# Designing a minibinder for a Tenacibaculum McjB domain

A tyrosine on a surface loop, flanked by acidic residues, marks this site on the microcin J25-processing protein McjB C-terminal domain-containing protein from Tenacibaculum. A 94-residue minibinder meets it with helices 3 and 4 and their connecting loop. All structures and outcomes here are computed, with no binding measurements behind them.

Target sequence: MKNLYDEFDECENQKNIKKAALEFRKLLEEEIKVIKNYEFDLFPRGSCLASSVLLSSFLEKRGFGVFKLVFSKRNEKTHAWLQNHSLYIDITADQFKDNKEKVIVEKKENSLFHRGFQIDNIRDVDRLDFYDKKLFDLEKIINSKSKLF

Starting binder: MAEKALEKILKDLKKKAKKYEKKLDPEYKSAVEEAIEIAEKYLKNGVDSEEEFEEAFQEVMRALKYVFPNSILGREYLDALRRRYAEYYRELRR

The two are predicted to dock like this:
Amino acid sequence: MKNLYDEFDECENQKNIKKAALEFRKLLEEEIKVIKNYEFDLFPRGSCLASSVLLSSFLEKRGFGVFKLVFSKRNEKTHAWLQNHSLYIDITADQFKDNKEKVIVEKKENSLFHRGFQIDNIRDVDRLDFYDKKLFDLEKIINSKSKLF
Amino acid sequence: MAEKALEKILKDLKKKAKKYEKKLDPEYKSAVEEAIEIAEKYLKNGVDSEEEFEEAFQEVMRALKYVFPNSILGREYLDALRRRYAEYYRELRR
Repeated sequence: MKNLYDEFDECENQKNIKKAALEFRKLLEEEIKVIKNYEFDLFPRGSCLASSVLLSSFLEKRGFGVFKLVFSKRNEKTHAWLQNHSLYIDITADQFKDNKEKVIVEKKENSLFHRGFQIDNIRDVDRLDFYDKKLFDLEKIINSKSKLF
Repeated sequence: MAEKALEKILKDLKKKAKKYEKKLDPEYKSAVEEAIEIAEKYLKNGVDSEEEFEEAFQEVMRALKYVFPNSILGREYLDALRRRYAEYYRELRR
């Protein structure tokens, strides 16, 4: 079922997800200066998976739903980001020369940047399969400092 | 439990180093050798606590990450070691 009211709600939800992702990226950049973890030594390079896992938790806790990890490759390099039913969410795409945006929140069909990647796996986020202790510490402090919700 | 987890990490590093020996550029090979030496040094000195394991793990991963930030081969090494860390963490939570 789709009507004009549903379309308006989807647009507002996308805007709110982008606001949350922007706040998350700002907090992450601040906190990795304090809590050192190998995943972020070259941020945003090499940080796509760790950033996405932490972001998925941040968004879920704020009521934006459950996201999946998208694993991909391009020109022998790996990249990862989040998706839900309609959107790609990527907060480390500025590591690539063909993108200047720090935070991408777009409908999948509209994302020219992500179209260039070969997706090789999409899976649920399982924090226990990924997180080390310092990543849990980062998650806690970022969530405690956020003013959204 | 910490010592055993690091021993498994060292075993995985050596196994992958042997598996990919022909594919490693000298810089990558040096980084893998450094990661192995780091793990061996921690084991020789003893690893008894979560804090000691965490320090060892971070240093091993840092050595690899410097050389393998986004490479497909680097992902193979990093993911294997992440799984070993996750196993250790699950054991701690029981």

## Helix 3 and the target's Y38

Problem: Binder Y66 has no steady target contact. What does Y66Q do?

Solution: It is predicted to be neutral. Glutamine makes no lasting contact either, and the starting design remains the current lead.

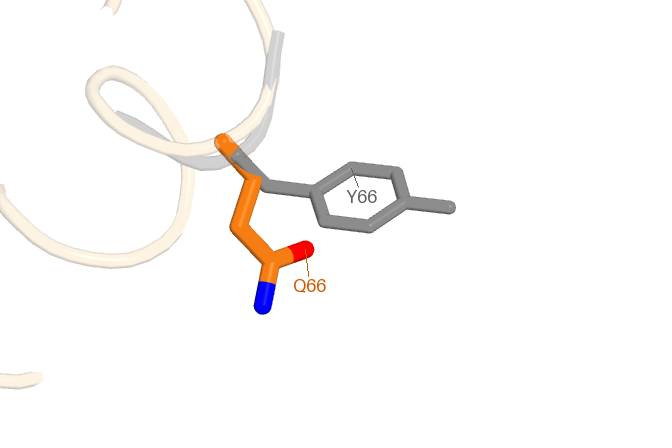
Y66Q, with no target residue close enough to draw; close-ups show old side chains gray, new ones orange and target residues blue. These views use one predicted model apiece and draw its polar contacts as dashes; the text follows the consensus of the predictions, so the two can differ.

Problem: Binder F57 rests against target Y38. How does F57Y fare?

Solution: It outperforms the start in silico and becomes the current lead. The ring now lies against target D132, whose polar surroundings may suit the added hydroxyl.

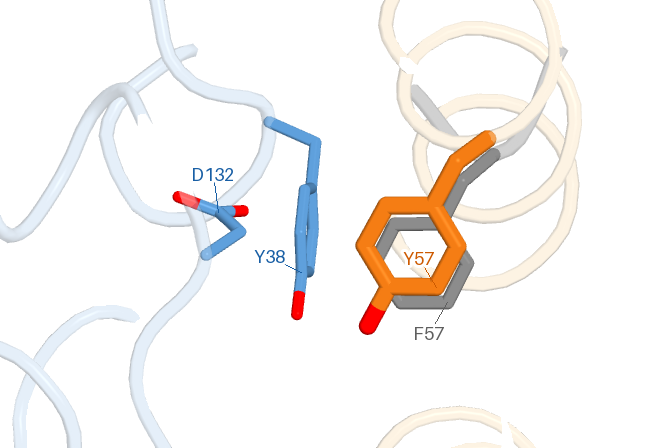
F57Y with target Y38 and D132.

Problem: Binder Q58 touches target N37 and K134 and hydrogen-bonds to D132 and the Y38 backbone. What follows from Q58I?

Solution: A large predicted loss. Isoleucine touches only target Y38, and binder Y57 and R62 also lose contacts. The missing amide hydrogen bonds probably help seat the helix.

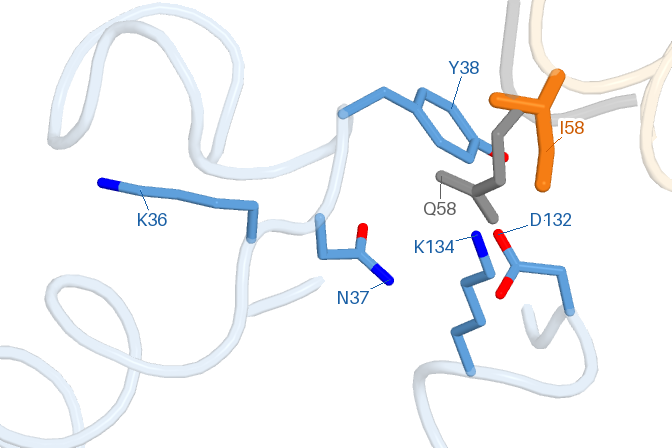
Q58I with target N37, Y38, D132 and K134.

Problem: Binder E54 sits near the like charge of target D132. What about E54H?

Solution: The mutant underperforms in silico. Histidine touches target D132, K133 and K134, but binder Y57 shifts from D132 to Y38. With lysines nearby, an acid may be useful here despite the repulsion.

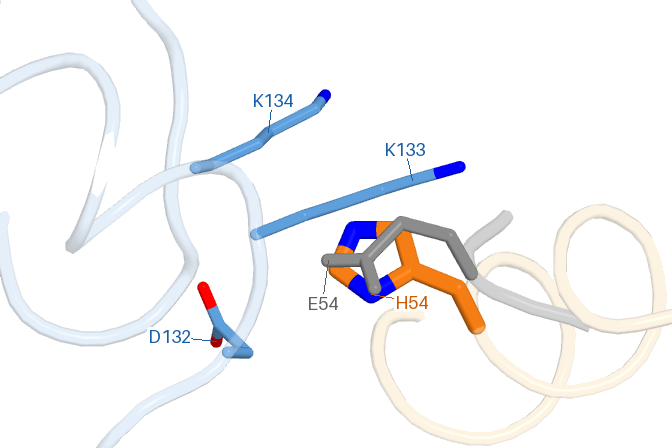
E54H with target D132, K133 and K134.

Problem: Binder E54 lies near target D132, while K65 touches target Y38, salt-bridges to E39 and hydrogen-bonds to the G46 backbone. How does E54R+K65A compare?

Solution: It is expected to be a much weaker binder. No reliable bound arrangement emerges, so contacts cannot explain the result or divide it between the mutations.

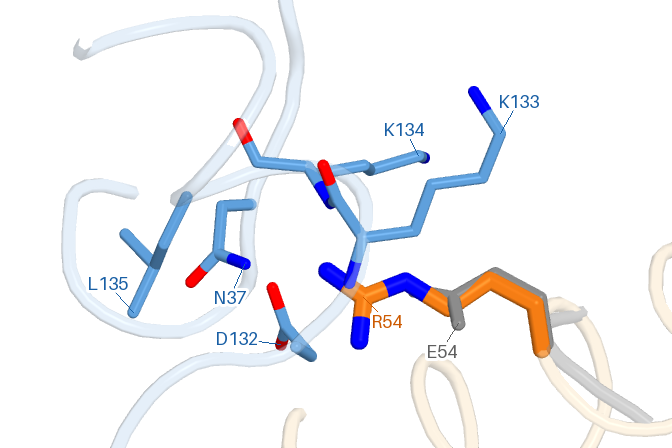
E54R laid onto the earlier design's pose, with target D132, K133 and K134.

## The target's D41 and its 131–136 stretch

Problem: Binder R62 touches target Y38 and salt-bridges to D41, and binder Y89 leans on target F136. What does R62Q+Y89Q bring?

Solution: A predicted loss. Q62 keeps the Y38 contact but offers D41 only a hydrogen bond, and Q89 has no steady partner. Either mutation could be responsible.

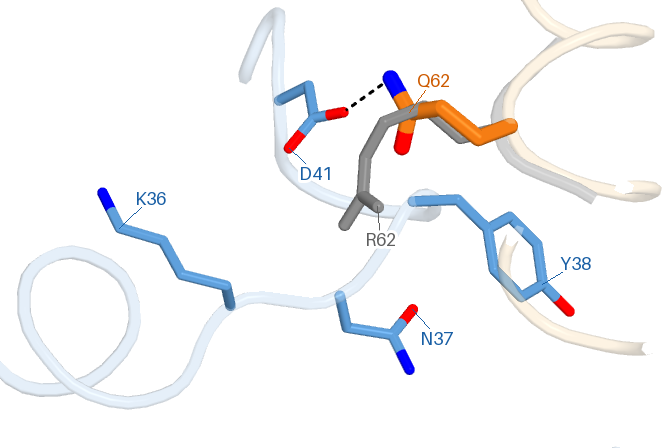
R62Q with target Y38 and D41.

Problem: Binder Y57 lies against target D132. What is the effect of Y57R?

Solution: It is predicted to be deleterious. Arginine forms a salt bridge with D132, but binder Y85 loses its hold on target Y131, D132 and K133. The new charge pair seems to cost more than it brings.

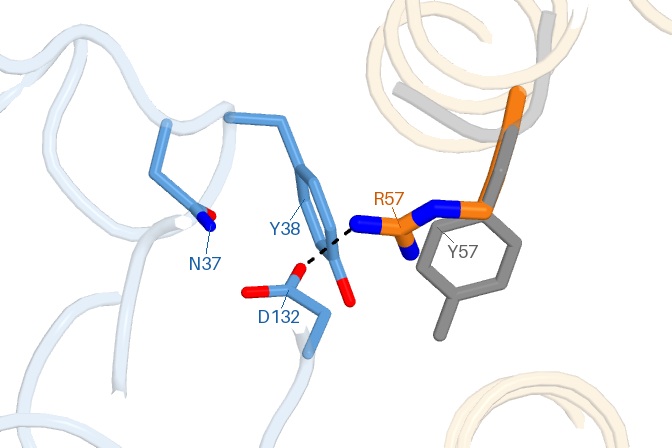
Y57R with target Y38 and D132.

Problem: Binder Y89 contacts target F136. How does Y89L do?

Solution: This mutant is expected to be a stronger binder, and the current lead becomes F57Y+Y89L. Leucine only grazes target Y131 and F136. Binder R75 gains a salt bridge to target D120, but that also appears in losing mutants, so the contacts leave the gain unexplained.

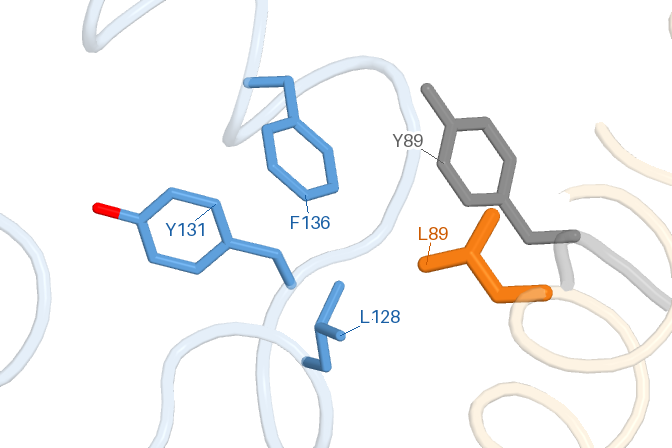
Y89L with target L128, Y131 and F136.

## The binder's periphery

Problem: Neither K44 in binder helix 2 nor E76 in helix 4 steadily touches the target. What does K44A+E76Q do?

Solution: It underperforms in silico. Neither replacement makes steady contact, and binder R75 loses its bridge to target D120. The effect may be indirect.

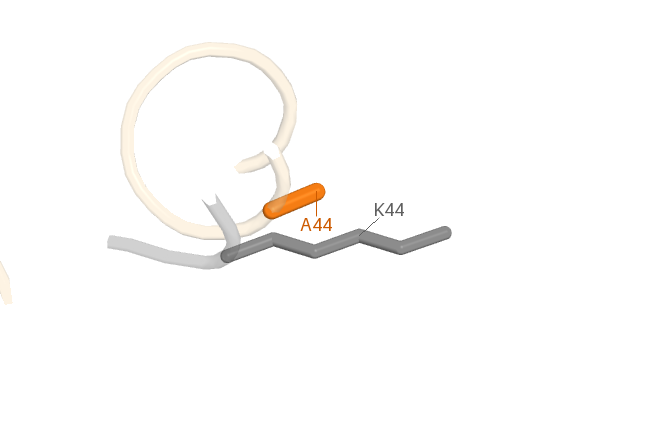
K44A, with no target residue close enough to draw.

Problem: Binder E54 now touches target K133 and remains near D132. What happens with E54R alone?

Solution: The predicted loss is large. Arginine hardly reaches D132, and binder Q58 and R82 lose hydrogen bonds to target Y38. A long cation may be unwelcome beside the target's lysines, and could account for much of the earlier E54R+K65A result.

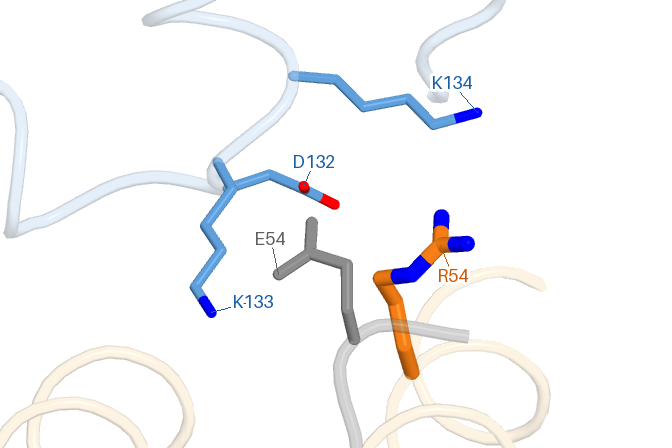
E54R with target D132, K133 and K134.

## Around the target's G46 and T78

Problem: Binder M61 and K65 both touch target Y38, and K65 also bonds to E39 and the G46 backbone. How does M61I+K65Y fare?

Solution: It is predicted to be strongly deleterious. Both replacements still touch Y38, and Y65 hydrogen-bonds to the target's E39 and G46 backbones. The lost salt bridge is a plausible cause, though M61I may contribute.

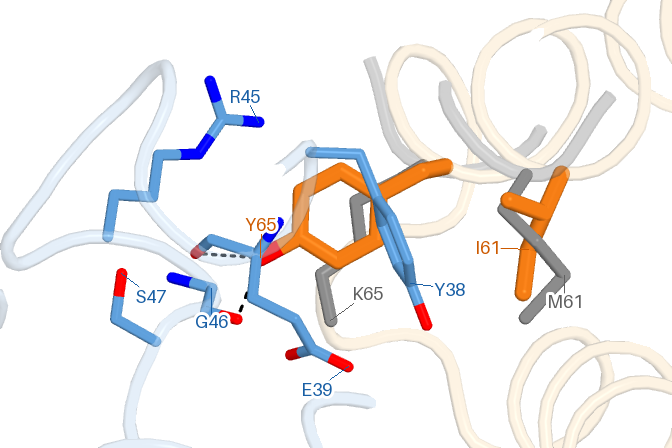
M61I+K65Y with target Y38, E39 and G46.

Problem: Binder loop residue N70 touches target K77 and hydrogen-bonds to T78 and Q95. What comes of N70Q?

Solution: A much weaker binder is expected. Glutamine keeps the backbone pairing with T78 and the bond to Q95, but loses the K77 contact and the remaining T78 bonds. Its extra methylene probably overshoots a tight polar fit.

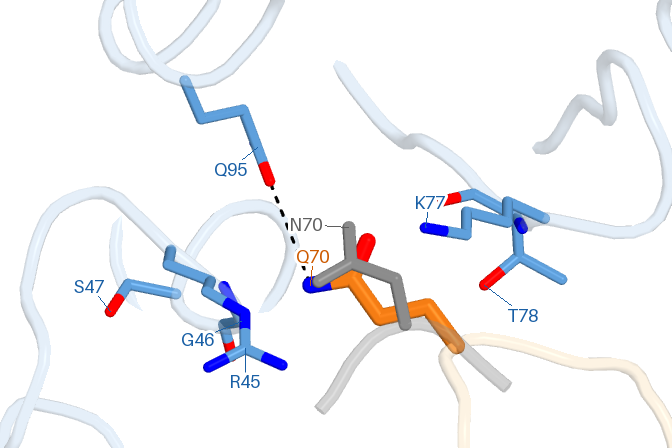
N70Q with target K77, T78 and Q95.

Problem: Binder I72, early in helix 4, lies against target K73, E76 and T78. What does I72P do?

Solution: It underperforms in silico. Proline reaches only T78, suggesting that its compact ring covers too little of this surface.

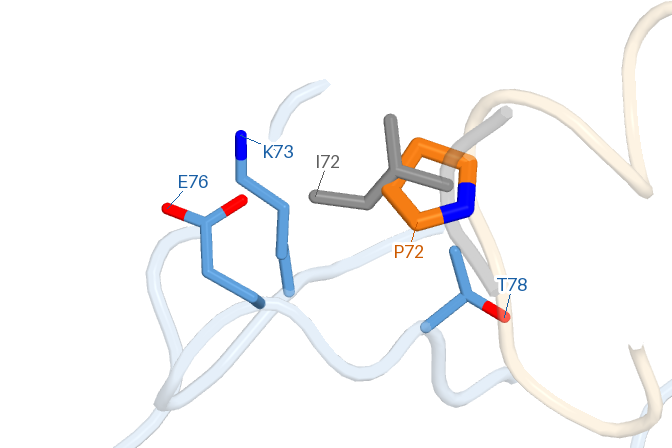
I72P with target K73, E76 and T78.

Problem: Binder E54 touches target K133 near D132, and binder R75 touches target T78 and salt-bridges to D120. How does E54D+R75D compare?

Solution: It gives a predicted gain, and both mutations join the current lead. D54 keeps the K133 contact without crowding D132, while D75 gives up the bridge and hydrogen-bonds to T78. Binder R82 also reaches target L49. Reduced repulsion or the new bond could explain the gain, but neither mutation is tested alone.

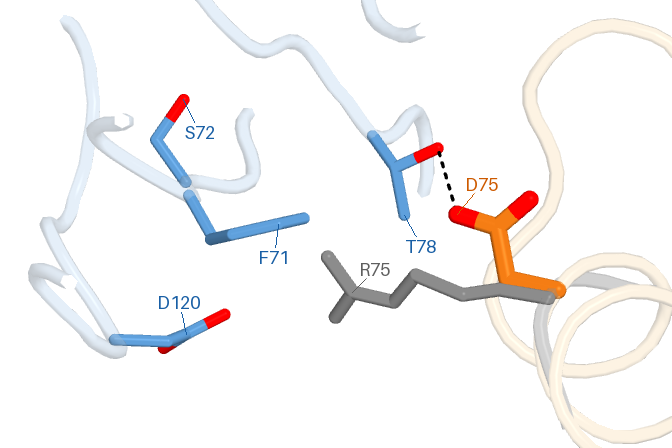
R75D with target T78 and D120.

## Helix 3 and its helix 4 neighbors

Problem: Binder Q58 hydrogen-bonds to target D132 and the Y38 backbone. What about Q58Y?

Solution: It underperforms by a wide margin in silico. Tyrosine touches target N37, Y38 and K134 but makes neither bond, and binder R62 loses its bridge to target D41. As with isoleucine, packing apparently cannot replace the amide.

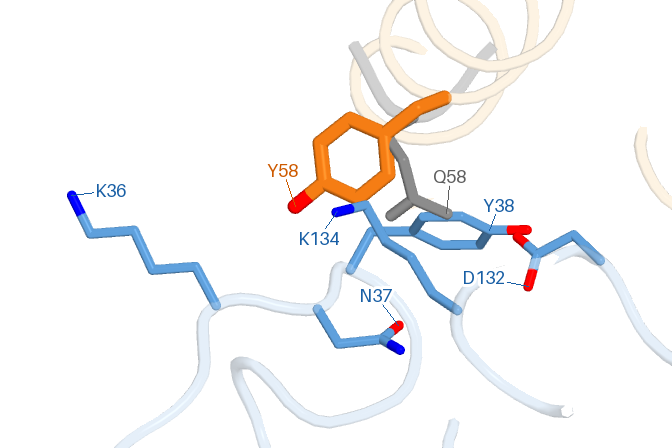
Q58Y with target N37, Y38, D132 and K134.

Problem: Binder K65 bonds to target E39 and G46, while Y85 touches target Y131 and D132 and hydrogen-bonds to the K133 backbone. What does K65F+Y85F bring?

Solution: A large predicted loss. F65 lies against target Y38, E39, L42 and G46 without polar bonds, and F85 has no steady contact. Losing the lysine's charge, the tyrosine's hydroxyl or both is the likely cause.

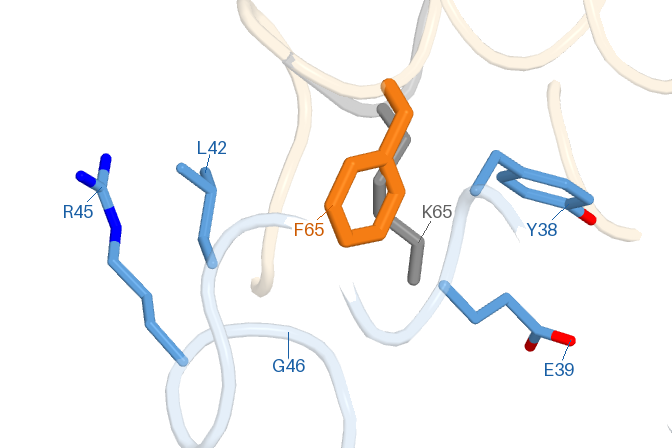
K65F with target Y38, E39, L42 and G46.

Problem: Binder R62 touches target Y38 and salt-bridges to D41. How does R62L fare?

Solution: It is predicted to be deleterious. Leucine touches both residues but cannot pair with the acid, and binder P69 loses contact with target L42. Together with the R62Q-containing mutant, this suggests the charge matters.

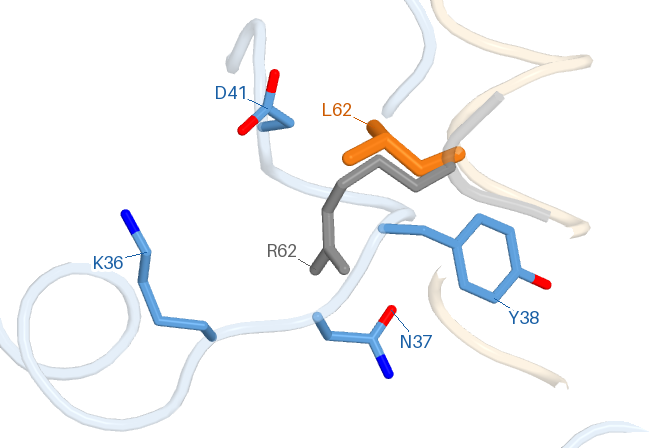
R62L with target Y38 and D41.

Problem: Binder Y57 rests on target D132, and binder R93 on target L128. What is the result of Y57L+R93E?

Solution: It is expected to be a far weaker binder. L57 has no steady contact, E93 only brushes target R127, and binder R90 loses its bridge to target D129. Either mutation may loosen this end of the interface.

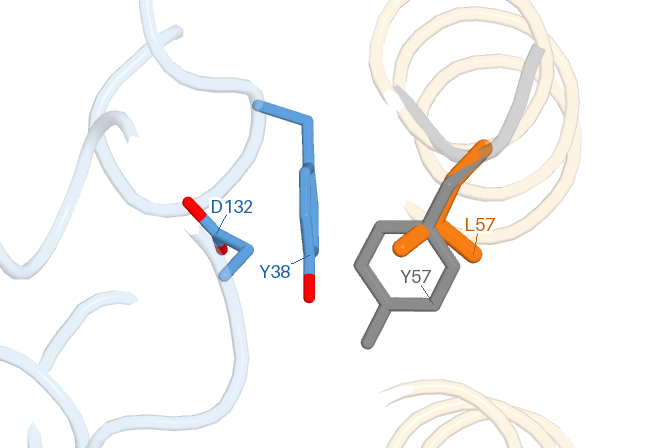
Y57L with target Y38 and D132.

## What the target wants

The best design carries E54D+F57Y+R75D+Y89L. It far outperforms the start in silico, with a confidently predicted interface.

Final binder: MAEKALEKILKDLKKKAKKYEKKLDPEYKSAVEEAIEIAEKYLKNGVDSEEEFDEAYQEVMRALKYVFPNSILGDEYLDALRRRYAEYLRELRR

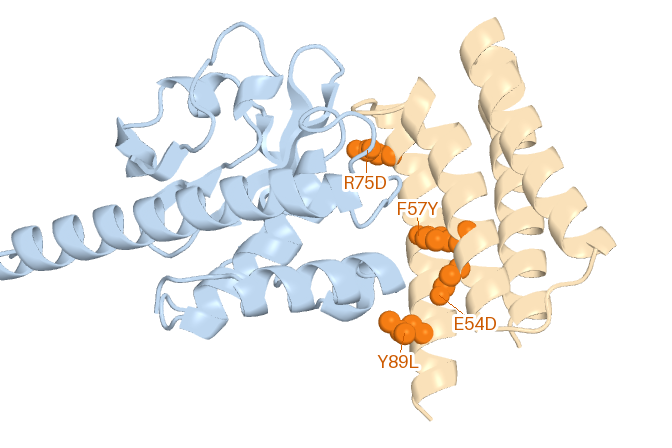
The final complex, target pale blue and binder pale orange, with side chains that differ from the start as orange spheres.

The predictions favor a binder that surrounds target Y38 and bonds to the polar groups nearby. On binder helix 3, that means tyrosine at 57, glutamine at 58 for target D132 and the Y38 backbone, and arginine at 62 for target D41. Lysine at 65 pairs with target E39, although it is only ever replaced alongside other mutations. Around target T78, binder asparagine 70 and isoleucine 72 are preferred to the alternatives tried.

Leucine is favored over tyrosine at binder 89, and aspartates at 54 and 75 are favored as a pair. Binder M61, R82, Y85, R90 and R93 add modelled contacts whose individual worth is untested.

The predictions argue against histidine or arginine at binder 54, arginine at 57, a longer amide at 70 and proline at 72. They also discourage trading hydrogen bonds or salt bridges at 58, 62 and probably 65 for hydrophobic packing.